Engineer: The target is an RNA polymerase sigma-70 region 2 domain-containing protein from Sphingomonadales, possibly just one domain of it. The binder is a nanobody.

Target: MRADGVTLGRLMAEAQRGDRRAYAQLLQECAGWLKRFYGRRVPPCQIDDLIQETLMSVHGKRATYDPTRPFLPWLAAIARCSPSAPMAQI

Starting nanobody: QVQLVESGGGLAQAGGSLRLSCAASGRTRSLKSMAWFRQPPGKEREFVAAGLRMIDFTYYADSVKGRFTISRDNAKNTVYLQMNSLKPEDTAVYYCAASPLFSLDDEELYAYWGQGTQVTVSS

A model of the two together, with the target as the first chain:
């Protein structure tokens, strides 16, 4: 079953409060979402490296997510601005 | 497609230290987490510690927090377990495990396992 944006936001909020299992689940679900996101934007050979780079950014910025706001727009913003993404300079 | 090889086990005195190593080889770029589990004599295998490969995030069983430290060297595809303040209760076969998933203490999510290394802590 694919987690939705409301579920992902809840998992991140739980992770922000110290739930390490929720964080591991969040990272796993984000990886799946990012695979679909990049799958329509970049060649297949780049997808895994971009997912890893984006998840490292998610980790570094995890305290900046506002749990009262939608999660997927926050994730998409990080994914579009990833340093190695083709559109990072635009 | 991933092989794991543990080393560094042996005999220690209570209060002593040991450092375990687990070298991964093969298609290691797919791995997202690595962990240590242990099986004490006559008991079920239990979680010890986990770390994510590319993210600085670690997780410990309560029984080892503050005494054991998991670390990694991504260039060598190796994970370590520094075991300090050893107790006889730490006596077990220690297993390295790896997962293509972001897993912590959920043993079922670990796809690859080493053969184990014996750690014995005497009084």
């Amino acid at each position: 079953m694919r987690a939705d944006g409301v579920t992902l936001g809840r998992l991140m909020a739980e992770a922000q409060r110290g739930d390490r299992r929720a964080y591991a689940q969040l990272l796993q679900e984000c990886a799946g979402w990012l695979k679909r996101f990049y799958g329509r934007r970049v060649p297949p050979c780049q997808i895994d490296d971009l997912i890893q780079e984006t998840l490292m950014s998610v980790h570094g910025k995890r305290a900046t997510y506002d749990p009262t706001r939608p999660f997927l727009p926050w994730l998409a913003a990080i994914a579009r601005c990833s340093p190695s993404a083709p559109m990072a300079q635009i | 497609q991933v092989q794991l090889v543990e080393s560094g086990g042996g005999l220690a005195q209570a209060g002593g230290s040991l450092r375990l190593s687990c070298a991964a080889s093969g298609r290691t770029r797919s791995l997202k987490s690595m962990a240590w589990f242990r099986q004490p004599p006559g008991k079920e295998r239990e979680f010890v510690a986990a770390g994510l490969r590319m993210i600085d995030f670690t997780y410990y069983a309560d029984s080892v927090k503050g005494r054991f430290t998991i670390s990694r060297d991504n260039a060598k595809n190796t994970v370590y377990l520094q075991m300090n303040s050893l107790k006889p209760e730490d006596t077990a076969v220690y297993y390295c495990a790896a997962s293509p998933l972001f897993s912590l203490d959920d043993e079922e999510l670990y796809a690859y396992w080493g053969q184990g290394t014996q750690v014995t802590v005497s009084s």

What is the site like?

Analyst: It is helical, with nonpolar target residues such as L27, L55 and M56 among polar ones such as R20, R21, Q28, D49, Q52 and H59. Numbering is sequential along each chain, without an antibody scheme. All structures and outcomes here are computed, and none has been tested by experiment.

Engineer: The starting nanobody is the incumbent until something beats it. How does M54N/F57N/F102Y fare?

Analyst: It is far inferior by the score, with no reliable placement on the target. In the incumbent, CDR2's M54 rests on target M56 and F57 on target R20 and Y23, while CDR3's F102 meets target L27, Q28 and L55. The small, polar asparagines may sacrifice too much packing, but the edits cannot be separated.

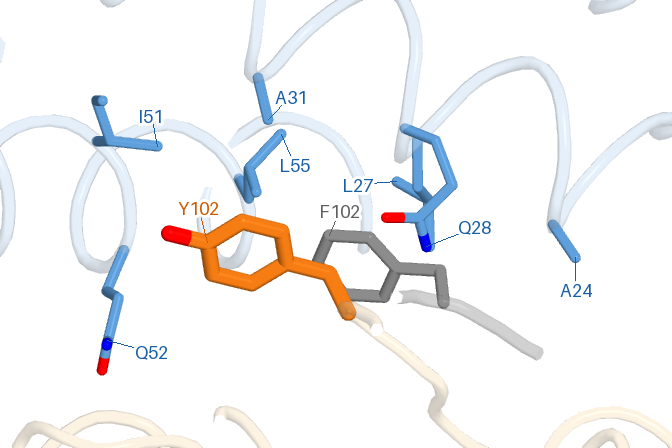
F102Y near target L27, Q28 and L55, with the old side chain gray, the new one orange and target residues blue. The close-ups each come from a single predicted structure, whose polar contacts are dashed; the discussion ignores those that don't recur across predictions.

Engineer: What about I55V/L104K/D105S?

Analyst: The calculation strongly disfavors it and finds no dependable pose. The edits shorten I55, which lies against target L27, L55 and H59, and remove D105's salt bridge to target R21. Lysine replaces a leucine touching target R20 and A24, plausibly adding charge repulsion.

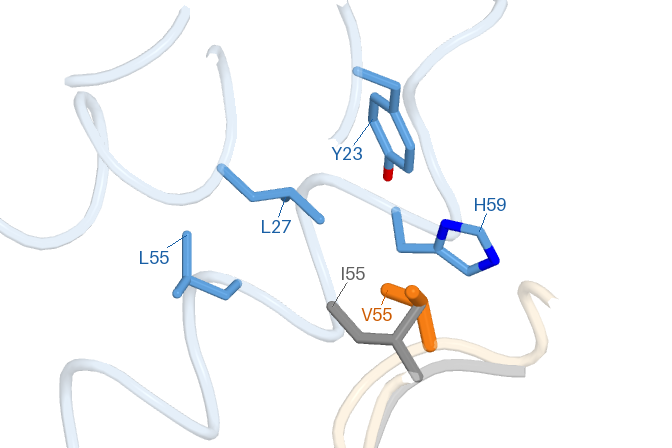
I55V overlaid on the incumbent's pose, near target L27, L55 and H59.

Engineer: And F57V/Y59N/F102L?

Analyst: It is predicted to bind far worse, and its position is uncertain. Every edit removes an aromatic ring, including that of Y59 against target R20. The smaller replacements probably cover too little surface.

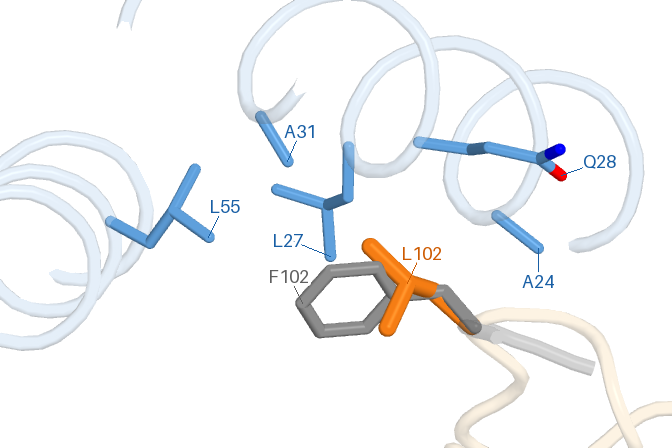
F102L among target L27, Q28 and L55.

Engineer: What happens with R53V/F57I?

Analyst: This trial is inferior by the score. In CDR2, position 53 loses its hydrogen bond to target Q52, and M54 leaves target M56. I57 keeps target Y23 and reaches H59 but gives up R20, which may prefer a flat ring alongside it.

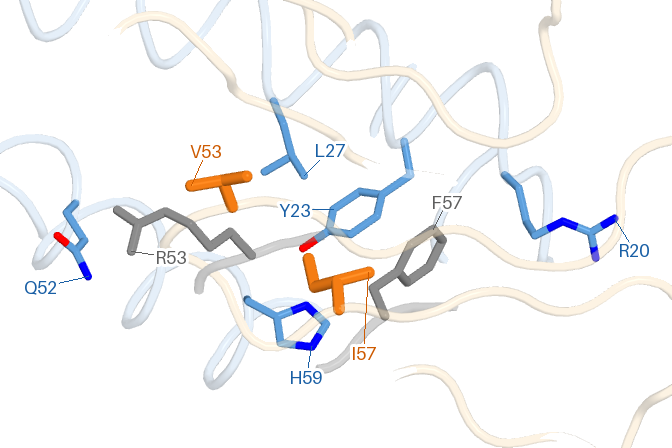
F57I and R53V with target R20, Y23, Q52 and H59.

Engineer: How about R29K/F102N?

Analyst: The calculation heavily disfavors the pair, leaving the binding mode unresolved. In CDR1, R29 forms a salt bridge with target D49, and lysine at least retains the charge. Putting asparagine against the target's leucines is the likelier problem.

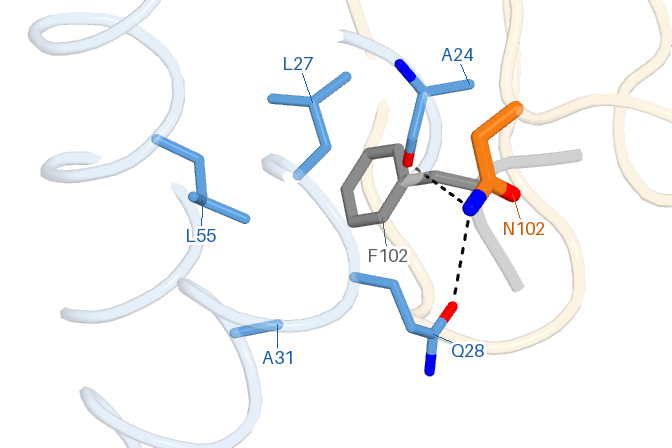
F102N near target L27, Q28 and L55.

Engineer: What does Y59A/L104H do?

Analyst: It is predicted to bind worse. A59 only grazes target R20, where tyrosine lies firmly against it. H104 keeps R20 but trades target A24 for R21, and the binder's M54 loses target M56. Thinner coverage may explain the drop.

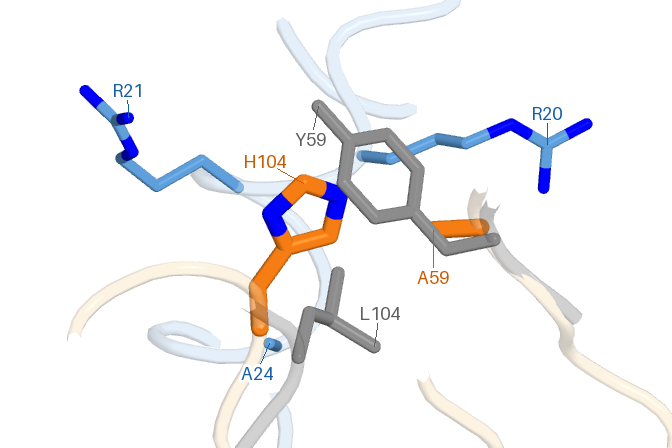
L104H and Y59A beside target R20, R21 and A24.

Engineer: And R29L/L104I?

Analyst: By the score, it is inferior. L29 cannot make the salt bridge to target D49, and I104 retains target A24 without R20. The pose shifts: the binder's I55 and F57 find new partners, but CDR3 loses L101's contact and F102's backbone hydrogen bond with target Q28.

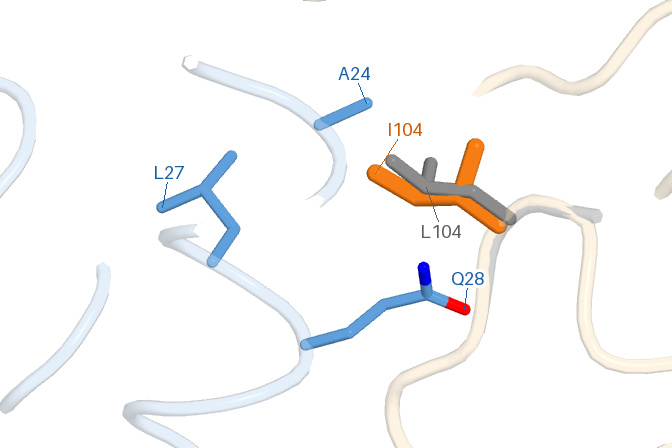
L104I near target A24, L27 and Q28, with the old binder overlaid on the new pose.

Engineer: What comes of K32R/F102Y?

Analyst: The calculation favors it, so both edits enter the incumbent. In CDR1, R32 brushes target Q28, A31 and I51, where lysine has no lasting contact. Y102 preserves the packing against target L27, Q28 and L55 and the backbone bond to Q28, while L104 gains target R21. Tyrosine is evidently acceptable, which points to the asparagines in M54N/F57N/F102Y.

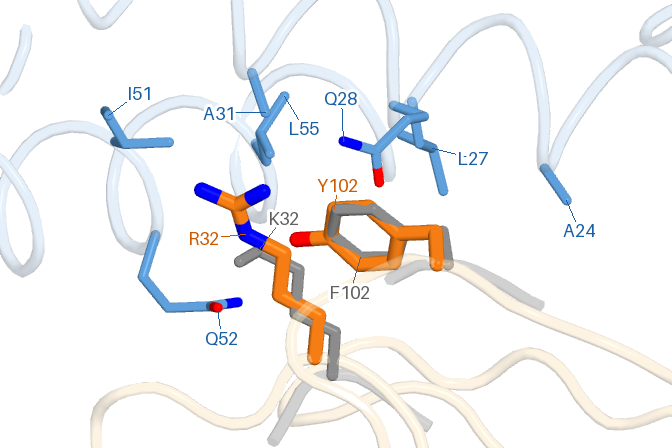
F102Y and K32R with target L27, Q28, A31, I51 and L55.

Engineer: How does F57I/Y59E compare?

Analyst: Its predicted binding is worse. E59 forms a salt bridge with target R20 but loses tyrosine's packing there and its hydrogen bond to target R21. I57 again leaves R20, and the binder's D56 loses its backbone bond to target H59. Charge pairing seems a poor substitute for the rings.

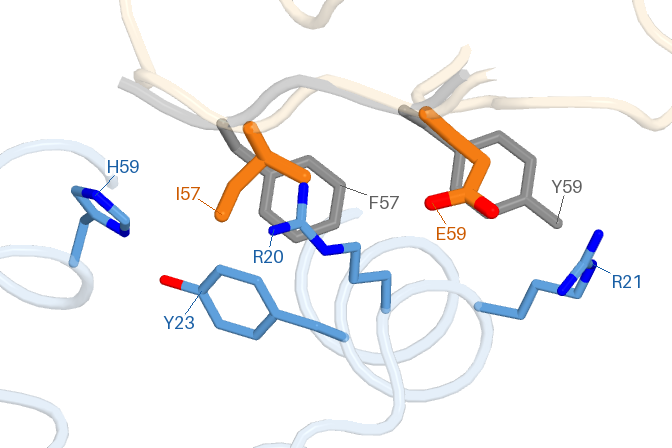
F57I and Y59E near target R20, R21, Y23 and H59.

Engineer: What about R32Q/Y102E/L104H?

Analyst: It is far inferior by the score and has no trustworthy pose. R32's light contacts are at stake, L104 becomes polar, and glutamate replaces the ring against target L27 and L55. Burying that charge would probably be costly.

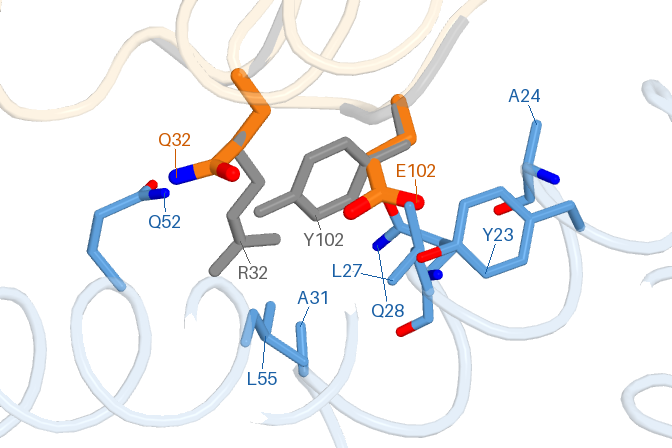
Y102E and R32Q overlaid on the incumbent's pose, near target L27, Q28 and L55.

Engineer: And R32I/R53I/I55F?

Analyst: This one is disfavored by the calculation. F55 keeps isoleucine's partners and adds target M56, but neither I32 nor I53 holds on to the target. Backbone bonds from binder 53 to target Q52 and binder D56 to target H59 disappear, perhaps because the bulkier ring displaces the loop.

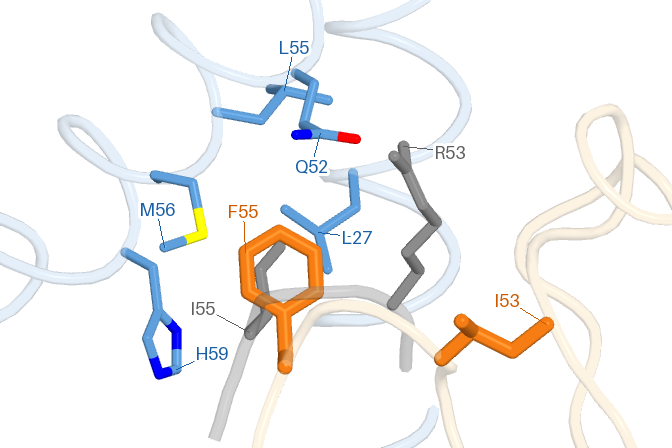
I55F and R53I with target L27, Q52, L55, M56 and H59.

Engineer: How does D56S/Y59F/Y102L turn out?

Analyst: Much worse binding is predicted, with no convincing placement. F59 lacks the hydroxyl that could bond to target R21, and L102 lacks the ring facing target L27 and L55. D56 bonds to target H59 through backbone, so serine's effect is harder to judge.

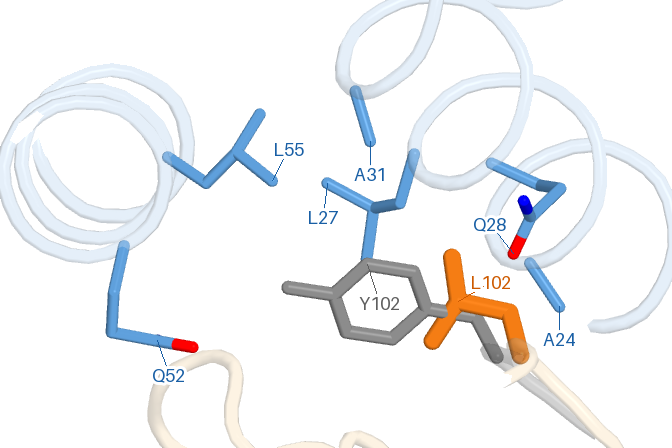
Y102L overlaid on the incumbent's pose, near target L27, Q28 and L55.

Engineer: What of L52F/I55A/D56Q?

Analyst: It comes out inferior by the score. The binder's F52 settles against target A24 and L27, where leucine only skims L27. However, A55 loses the target's leucines, Q56 loses the backbone bond to target H59, and both merely graze that histidine. The added bulk apparently fails to compensate.

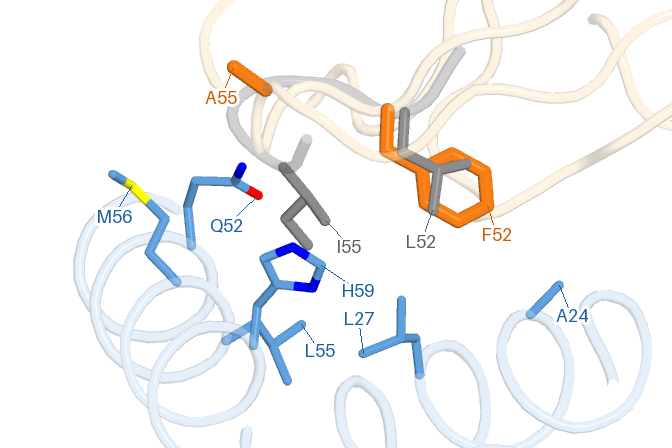
I55A and L52F near target A24, L27, L55 and H59.

Engineer: And R53V/L101T?

Analyst: It is predicted to bind better and becomes the incumbent. V53 keeps the backbone bond to target Q52, which needs no arginine side chain, and T101 still meets target Q28. The binder's R32 gains target Q52 and F57 gains H59, while M54 loses Q52 and I55 loses L27. These exchanges do not clearly explain the gain, but they suggest F57I is the liability in R53V/F57I.

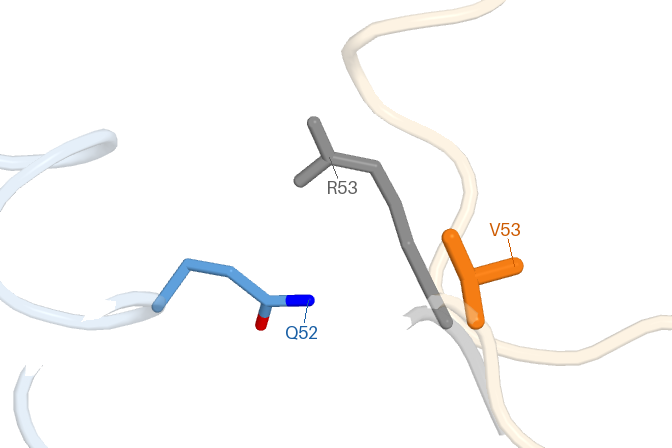
R53V beside target Q52.

Engineer: What happens with S33A/T101L/S103T?

Analyst: It is superior by the score, and all its edits carry forward. Leucine returns to 101, still against target Q28. T103 newly brushes target A24, position 33 stays off the target, and L104 loses target R21. The contacts offer little explanation, though loop shape could contribute.

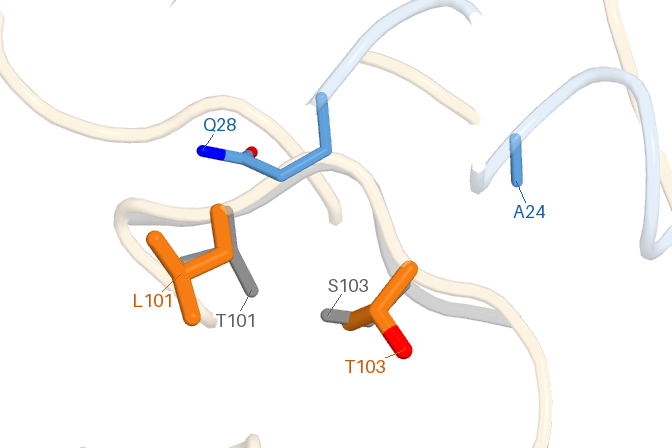
T101L and S103T near target A24 and Q28.

Engineer: How about Y102N/L104Q?

Analyst: The calculation strongly disfavors it and cannot settle on a pose. The incumbent's Y102 now also hydrogen-bonds to target Q52, and L104 covers target R20 and A24. Amides at both positions probably strip CDR3 of needed nonpolar surface.

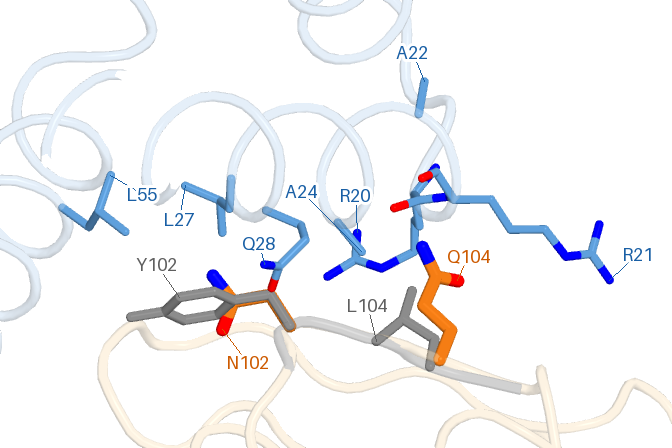
Y102N and L104Q overlaid on the incumbent's pose, near target R20, A24, L27 and L55.

Engineer: And L101N/Y102N?

Analyst: It is predicted to bind far worse. N101 loses target Q28, and N102 makes only glancing contacts in place of tyrosine's packing and hydrogen bonds. The binder's R32 gains a bond to target Q52, but V53 loses its own, and L104 leaves target R20. Asparagine looks too small and polar for the ring's space.

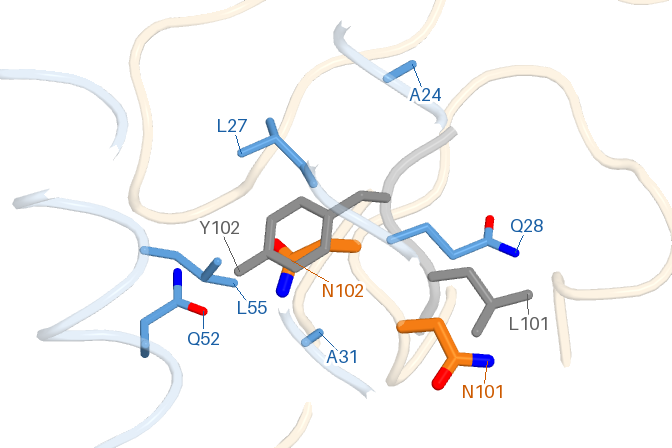
Y102N and L101N with target L27, Q28, Q52 and L55.

Engineer: What does M54A/F57E do?

Analyst: By the score, it is far inferior. A54 keeps target M56 but loses Q52, and V53's backbone bond to that glutamine goes too. E57 forms a salt bridge with target R20 and still touches Y23 and H59. Again, a new charge pair does not seem to repay lost nonpolar bulk.

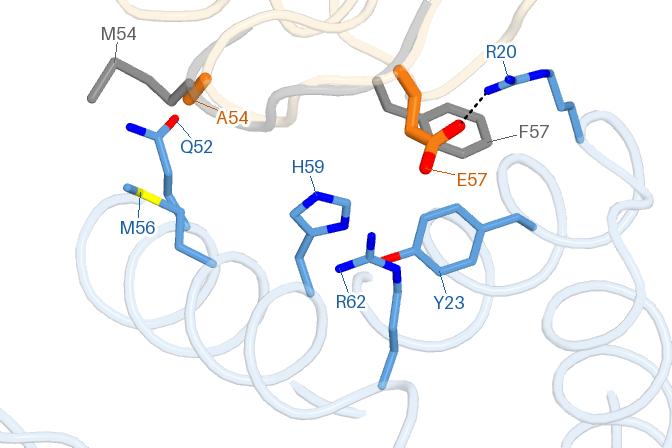
F57E and M54A near target R20, Y23, Q52, M56 and H59.

Engineer: And M54N/F57D?

Analyst: It is heavily disfavored by the calculation, with no credible pose. Short polar groups replace the methionine against target Q52 and M56 and the ring against target R20, Y23 and H59, probably undermining CDR2's packing.

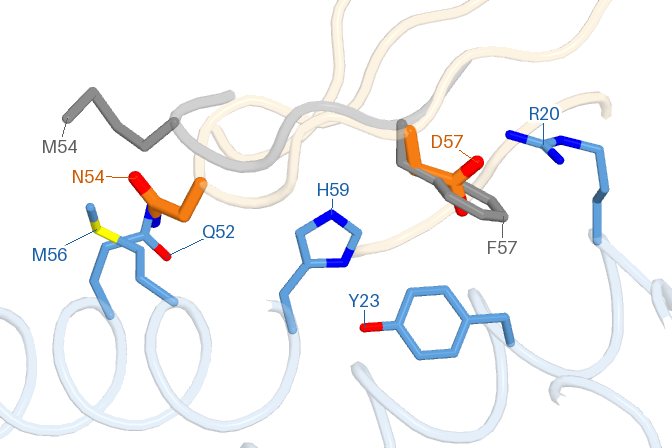
F57D and M54N overlaid on the incumbent's pose, near target R20, Y23, M56 and H59.

Engineer: Which design is best overall?

Analyst: The incumbent carrying K32R/S33A/R53V/F102Y/S103T. It is far superior to the start by the score, and its interface is predicted with confidence.

Its sequence is: QVQLVESGGGLAQAGGSLRLSCAASGRTRSLRAMAWFRQPPGKEREFVAAGLVMIDFTYYADSVKGRFTISRDNAKNTVYLQMNSLKPEDTAVYYCAASPLYTLDDEELYAYWGQGTQVTVSS

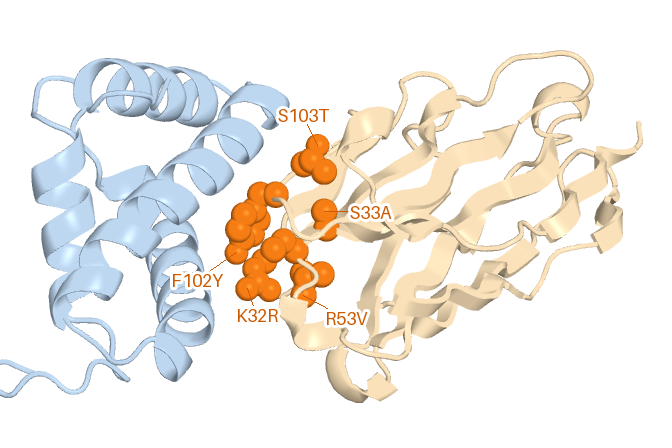
The final complex, with the target pale blue, the binder pale orange and side chains that differ from the start as orange spheres.

Engineer: So what does this target want from a binder?

Analyst: The predictions favor aromatic and nonpolar coverage from CDR2 and CDR3, although grouped edits make each position's preference an inference. Binder position 102 suits a ring against target L27, Q28 and L55, with tyrosine also bonding to Q52. F57 and Y59 suit the surface around target R20. The binder's M54 and I55 cover the patch around target M56, and L104 covers target A24.

Around that core, the favored design keeps salt bridges from binder R29 to target D49 and binder D105 to target R21, with R32 against target Q52. Backbone bonds from binder positions 53, 56, 58 and 102 reach target Q52, H59, R20 and Q28, respectively. Positions 53 and 101 allow some variation, accepting valine and threonine.

The predictions argue against removing the rings at 57, 59 or 102, shrinking 54 or 55, or making 104 polar. They also discourage trading a ring for an acid beside target R20, even when a salt bridge forms.